Mutating an antibody Fv against a Bacteroidota nucleotidyltransferase domain

Target, a polymerase beta nucleotidyltransferase domain-containing protein: MQNEINNKIIDYLIQYNPTRIGLFGSYARNEDKPGSDIDILVDFSDKITLFDLGGIKYDLSEILKRPVDIVSERGLNTRLRDSILKDLKVIF

Starting Fv, heavy and light variable domains: VH: EVKLVESGGGLVKPGGSLKLSCAASGFTSSYPGESWVRQTADKRLEWVASILQDGSTFYSGSVKGRFTISRDIARNILYLQMSSLRSEDTAMYYCARLTKDPRYTYYWGQGTLVTVSA VL: DVVVTQTPLSLPVSLGDQASISCRSSQSLEDSDVDADFEWYLQKPGQSPKLLIYKADNRASGVPDRFSGSGSGTDFTLKISRVEAEDLGVYYCFQLLEDTGTFGGGTKLEIK

Predicted complex (target, then binder):
């Protein structure tokens, strides 16, 4: 189940030349509820704008049939960084 | 042929309200986002608001709390609900749609004029 | 508040000249949670603005290769290697930093 979802995430995100893809939050801990967000951290090699992130979030939500939250690794503020990295499951 | 057409502009008194529409046609693919941009008589451009493909919205500080960007996806219409209008909101209002497929570009409408005057 | 200062305000040129337009932001894009959302637009008389450059150095669809963008951080430049008559108009830069967008004041490119 998670391997299938992980592969779909990777297959979509490859077009943006990521250097790292990880999962965090309740989904990464196997504590998620049906319909809850899948939280994804990405380190992009390509230049990424806020409009790009909005489009990526939309496309992945359609592919996975679940809400997706996506965070750029370079855009993490310091308060969220420790929490996200604590739970991070690297998939790429 | 892709086209954006703004409407709903007009003359309104300070403190009044107005709702702008932007009808899109000819677009065949998804798009990352849409924006409202205004141009004052001195030709300065001012970003007003954006709505992203995922539904996230962003507003300039000058309009936040007074303006609301929204859309009707099924009818392919972008809206700007303006309230508590001020004289400094007088401008030509453009809608713009960012596309990425097949080409990264913005399409712009022709604009609709909003005049806020006593 | 972010301030974007665009220079020059007016740029008279002869056809075939190189032209250079600069924008300087009061706040660096390198500290942003996204890379850079810095754009250049051309507005011809009676027309809507048209995107020339996105993400600082990428040409938009249909834009000739005589246009090039460069820069990072606070300083960005648009260059036109050989100005043609169709290039005349007002150029604007635009920075989207976090959730705030700011246009430069504009540069009128005109024949001297």

The site centered on a target helix running from Leu50 to Asp59, with the preceding loop (Asp46 to Thr49) and a patch around Ser72, Arg74 and Gly75. The heavy chain sat against the helix, gathering around Phe51, while light CDR1 reached the loop and the patch. Numbering is sequential along each chain, without an antibody numbering scheme.

All structures and binding outcomes here were computational estimates, and none was measured. Each mutant was built on, and compared with, the best design up to that point, which I call the baseline.

Due to heavy P32D, the predicted interaction was reinforced, and this mutant became the baseline. In CDR1, Pro32 had rested against target Phe51, which Asp32 only grazed. Heavy Asp54 traded a salt bridge with target Lys57 for packing on Tyr58, and heavy Lys100 lost its hydrogen bond to target Tyr16. These contacts did not explain the gain, though removing proline may have relaxed the loop's backbone.

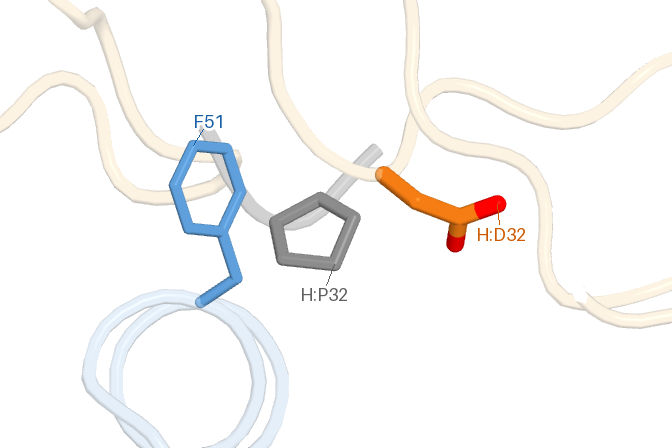
Heavy P32D beside target Phe51, with the old side chain in gray, the new one in orange and the target in blue. Only one of the repeated predictions is pictured each time, with dashes for its possible hydrogen bonds; a bond that most other predictions lack is treated as absent in the text.

Predicted affinity after light V34K stood below the baseline's. This CDR1 valine had nestled against target Thr49, Leu50 and Leu53, whereas lysine lay against Ser72. Its neighbors suffered too, with light Asp33 losing its hold on Ser72 and light Asp35 its backbone hydrogen bond with target Ile48. A long, charged side chain was probably a poor match for that greasy patch.

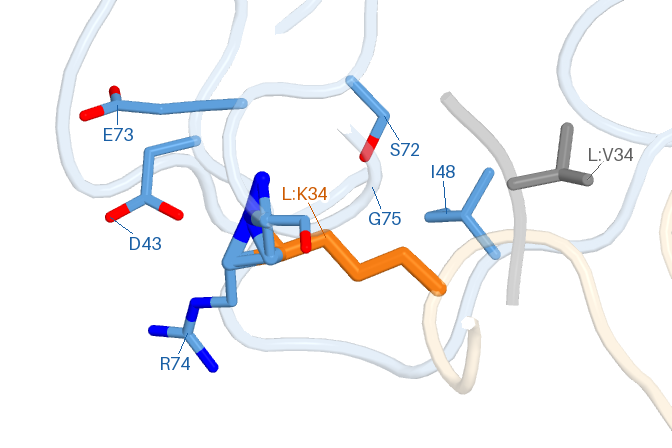
Light V34K near target Ile48, Ser72, Arg74 and Gly75, with the old binder laid onto the new pose.

Heavy G33D weakened modelled binding. Glycine and aspartate both just brushed target Phe51, but the surroundings shifted. New contacts included a hydrogen bond from heavy Gln53 to target Asp59, while heavy Leu52 came off target Leu50 and Gly54, and heavy Asp54 also left Gly54. The polar gain apparently did not pay for the disturbed CDR2 packing.

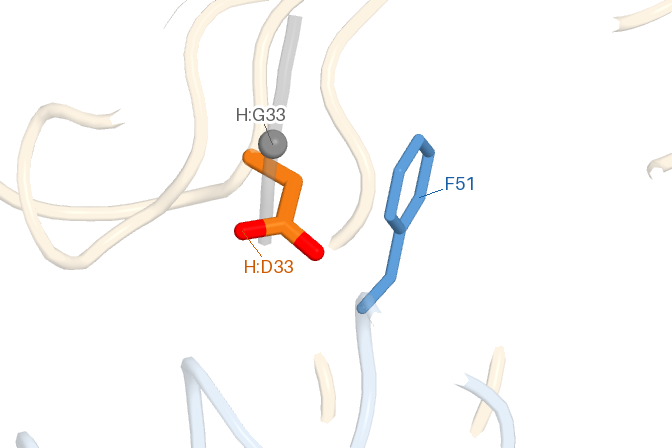
Heavy G33D next to target Phe51.

For heavy D32E, computed binding was essentially unaltered, so Asp32 stayed. The longer glutamate reached target Phe51 but brought its negative charge close to target Asp52. Better packing and charge repulsion may have cancelled.

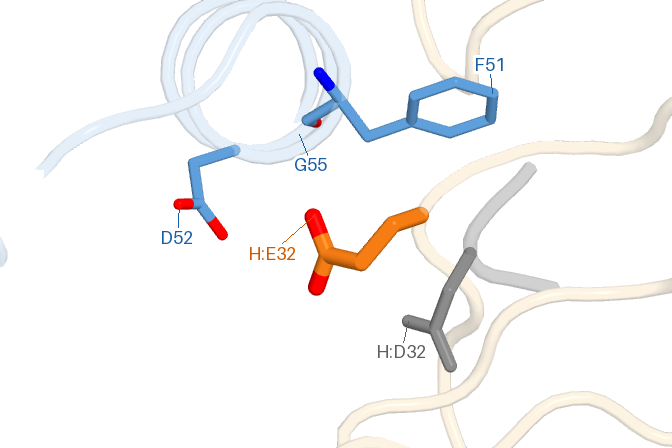
Heavy D32E with target Phe51, Asp52 and Gly55.

With heavy E34F and F58M together, the predicted interaction was severely undermined. Glu34 in CDR1 had skimmed target Phe51, and phenylalanine there found no lasting contact. In CDR2, Met58 lay against target Leu50 as Phe58 had. Packing on target Gly54, Tyr58 and Ser72 was lost elsewhere. A bulky ring at 34 might have distorted the loops, but the blame could not be assigned to either mutation.

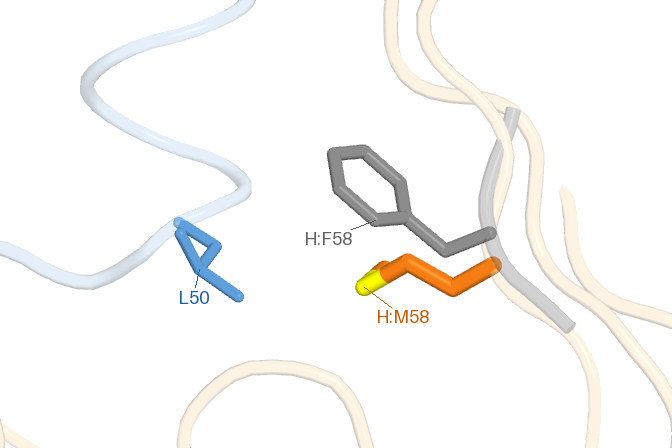
Heavy F58M against target Leu50.

Modelled affinity after heavy S35T stood about level with the baseline's, and serine was retained. Both residues sat at the fringe of target Phe51, so the extra methyl group seemed to be tolerated without adding anything.

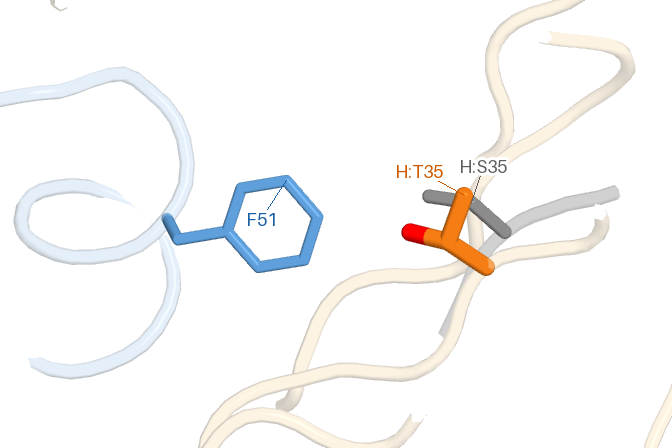
Heavy S35T near target Phe51.

Heavy G33M with light D33T had no appreciable effect on predicted binding, and neither was kept. Methionine packed on target Phe51, which glycine had hardly reached, and heavy Tyr31 joined it, but heavy Ser50 and Leu52 withdrew from that ring. Light Asp33 had touched target Val71 and Ser72 and hydrogen-bonded to the Ser72 backbone. Threonine bonded to Ser72 through its own backbone and leaned on Gly75 and Leu76. It looked like an even exchange of contacts.

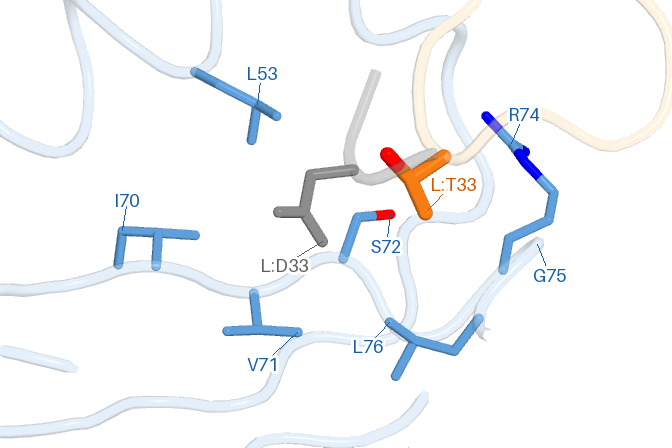
Light D33T among target Val71, Ser72, Gly75 and Leu76.

The calculation for heavy S35A gave weaker binding. Alanine lost serine's marginal contact with target Phe51, and heavy Ser50 slipped off the ring too. Since threonine had been tolerated, the hydroxyl at 35 may have helped organize the residues around Phe51.

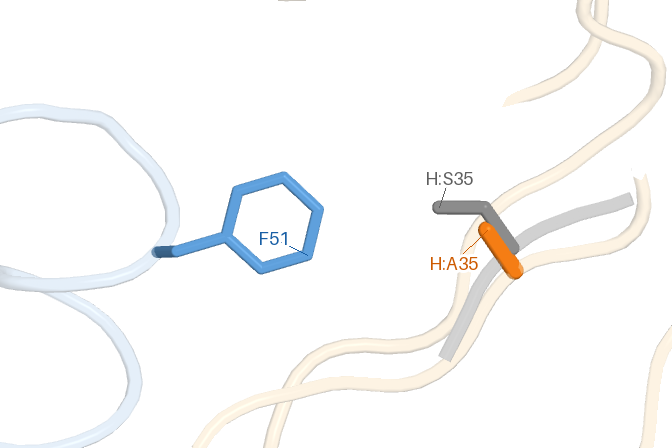
Heavy S35A near target Phe51.

Due to heavy Y104R and light D33F, the modelled interaction was reinforced, and both entered the baseline. Tyr104 in heavy CDR3 had made no persistent contact, while arginine formed a salt bridge with target Asp52. Light Phe33 gave up aspartate's packing on target Val71 and Ser72 to cover Leu50 and Leu53, with a backbone hydrogen bond to Ser72. Heavy Asp32 also settled onto Phe51, close to the like charge of Asp52. Pairing an acid and covering exposed leucines were both plausible gains, but neither mutation was tested alone.

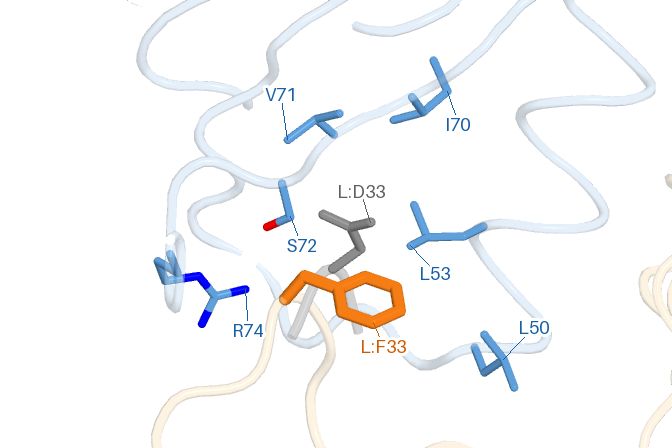
Light D33F with target Leu50, Leu53, Val71 and Ser72.

Predicted affinity after heavy S30R and light D35Y stood far below the baseline's. Heavy Ser30 had scarcely reached target Asp59, and arginine made a salt bridge to it and packed on Tyr58. Light Asp35, however, had touched target Lys47, hydrogen-bonded to the Ile48 backbone through both backbone and side chain, and paired with Arg74. Tyrosine replaced this with packing on Ile48, Thr49, Leu50, Leu53 and Ser72. The loop rearranged, with light Ala36 taking over the backbone bond and light Phe33 leaving Leu53 and Ser72. I suspect the lost aspartate network, although the pair could not be separated.

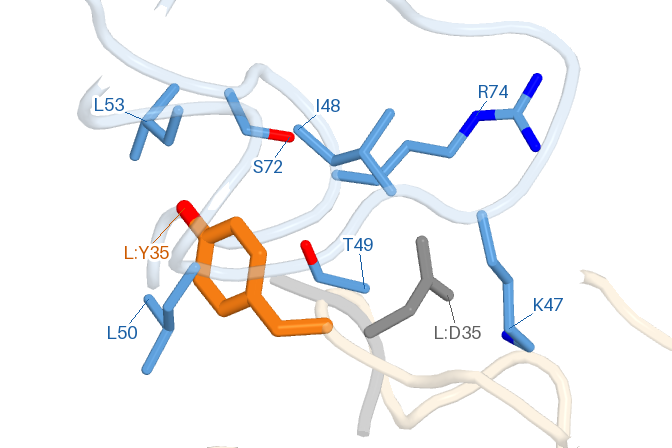
Light D35Y amid target Lys47, Ile48, Thr49, Leu50, Leu53, Ser72 and Arg74.

Heavy D32R left computed binding about the same and was not adopted. Where aspartate had sat on target Phe51 near Asp52, arginine reached to Gly55, a hydrogen bond with Tyr16 and a salt bridge with Asp59. Those gains may have been offset by leaving Phe51 and by heavy Ser50, Leu52 and Asp54 each losing some packing.

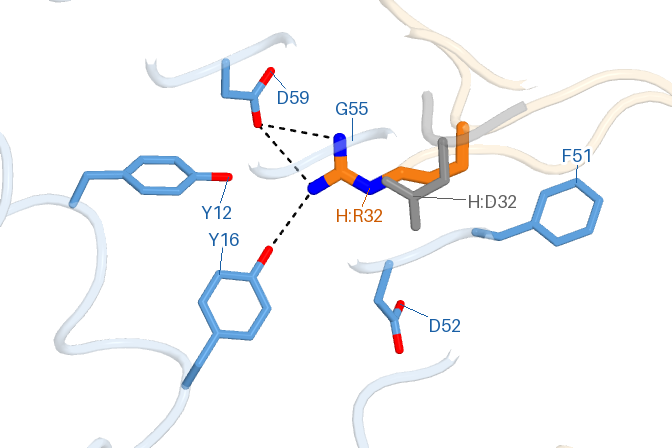
Heavy D32R with target Tyr16, Phe51, Asp52, Gly55 and Asp59.

Computed binding for heavy D32P, a return to the starting residue, was weaker. Proline kept the contact with target Phe51 and removed the repulsion from Asp52, and heavy Gln53 regained target Gly55, so the contacts did not account for the loss. It did agree with the earlier P32D result, suggesting that proline's rigid backbone suited this loop poorly.

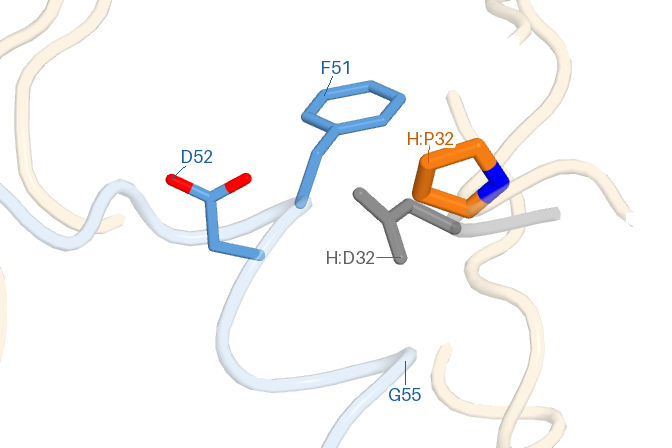
Heavy D32P with target Phe51, Asp52 and Gly55.

Due to light L96I, the predicted interaction was undermined. Leu96 in CDR3 had pressed against target Phe51, and isoleucine barely reached it. The two are similarly hydrophobic, so shape was the likely cause, with isoleucine branching closer to the backbone.

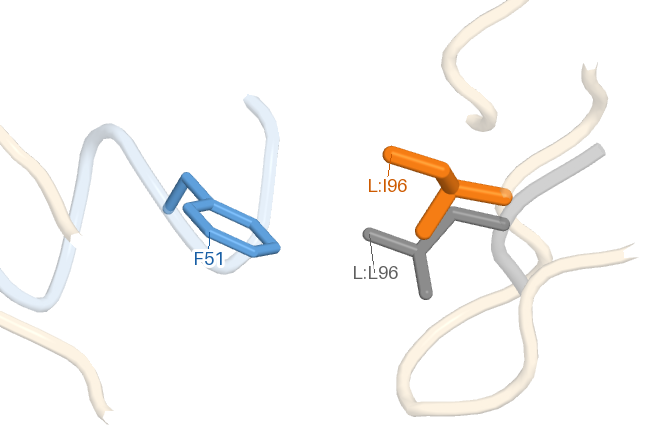
Light L96I beside target Phe51.

Modelled affinity after heavy D32L stood above the baseline's, and leucine was carried forward. It packed on target Phe51 without aspartate's repulsion from Asp52. Heavy Gln53 recovered target Gly55 and light Ser32 gained a backbone hydrogen bond with target Gly75, although heavy Asp101 now lay near Asp52. Leucine plausibly offered a nonpolar partner for the ring without proline's backbone constraint.

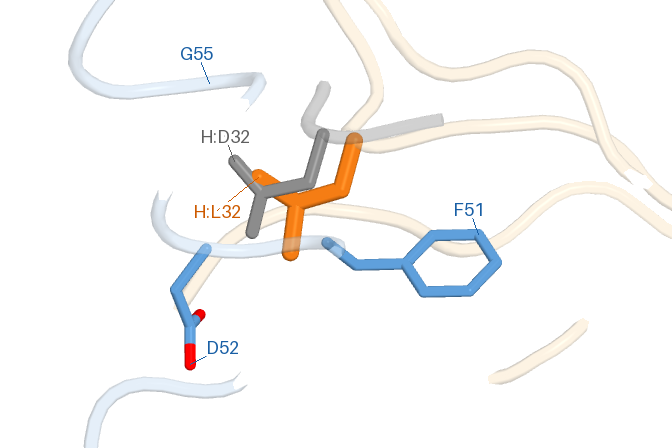
Heavy D32L with target Phe51, Asp52 and Gly55.

Heavy L32S with light D35Q weakened predicted binding, and the baseline stayed. Serine still touched target Phe51, though with less nonpolar surface to offer. Glutamine kept the Lys47 contact and the backbone bond with Ile48, but lost aspartate's side-chain bond to Ile48 and its salt bridge with Arg74. Light Ser32 and Phe33 also let go of target Gly75 and Leu50, respectively. Either mutation could have caused the decline.

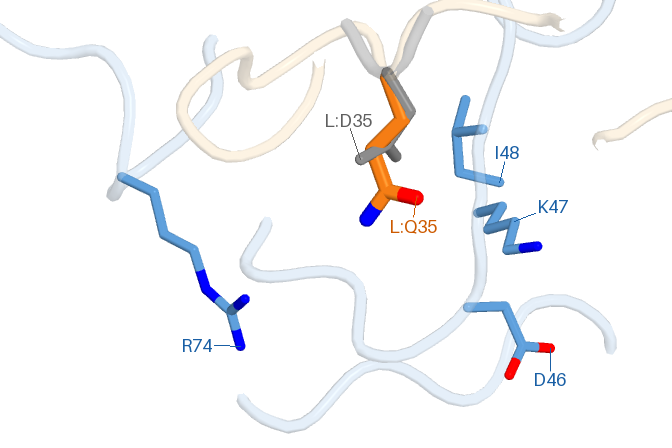
Light D35Q with target Asp46, Lys47, Ile48 and Arg74.

The best design overall carried heavy P32L, heavy Y104R and light D33F relative to the start. It was predicted to bind far better than the starting Fv, with a confidently modelled interface.

Final Fv: VH: EVKLVESGGGLVKPGGSLKLSCAASGFTSSYLGESWVRQTADKRLEWVASILQDGSTFYSGSVKGRFTISRDIARNILYLQMSSLRSEDTAMYYCARLTKDPRRTYYWGQGTLVTVSA VL: DVVVTQTPLSLPVSLGDQASISCRSSQSLEDSFVDADFEWYLQKPGQSPKLLIYKADNRASGVPDRFSGSGSGTDFTLKISRVEAEDLGVYYCFQLLEDTGTFGGGTKLEIK

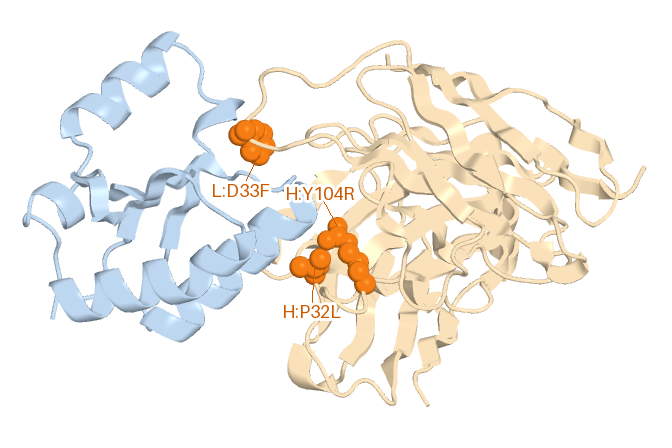
The whole final complex, with the target in pale blue, the binder in pale orange and side chains that differ from the start as orange spheres.

For this target, the predictions favored well-fitted nonpolar cover on the helix, with matched charges around it. Target Phe51 was surrounded by heavy Leu32, Ser50, Leu52 and Leu98 and light Leu96. Leucine did best of the residues tried at heavy 32 and beat isoleucine at light 96, while heavy 35 preferred a small hydroxyl-bearing side chain. Target Leu50 and Leu53 were covered by light Val34 and Phe33.

Around that core, the favored design paired target Asp52 with heavy Arg104 and light Lys55, and held target Ile48 and Arg74 with light Asp35. The support for Phe33, Arg104 and Asp35 came only from double mutants. The predictions argued against proline at heavy 32, aspartate at heavy 33, alanine at heavy 35, lysine at light 34 and, less specifically, the heavy E34F and F58M pair. New salt bridges to target Asp59 brought no net predicted gain when established contacts were lost along the way.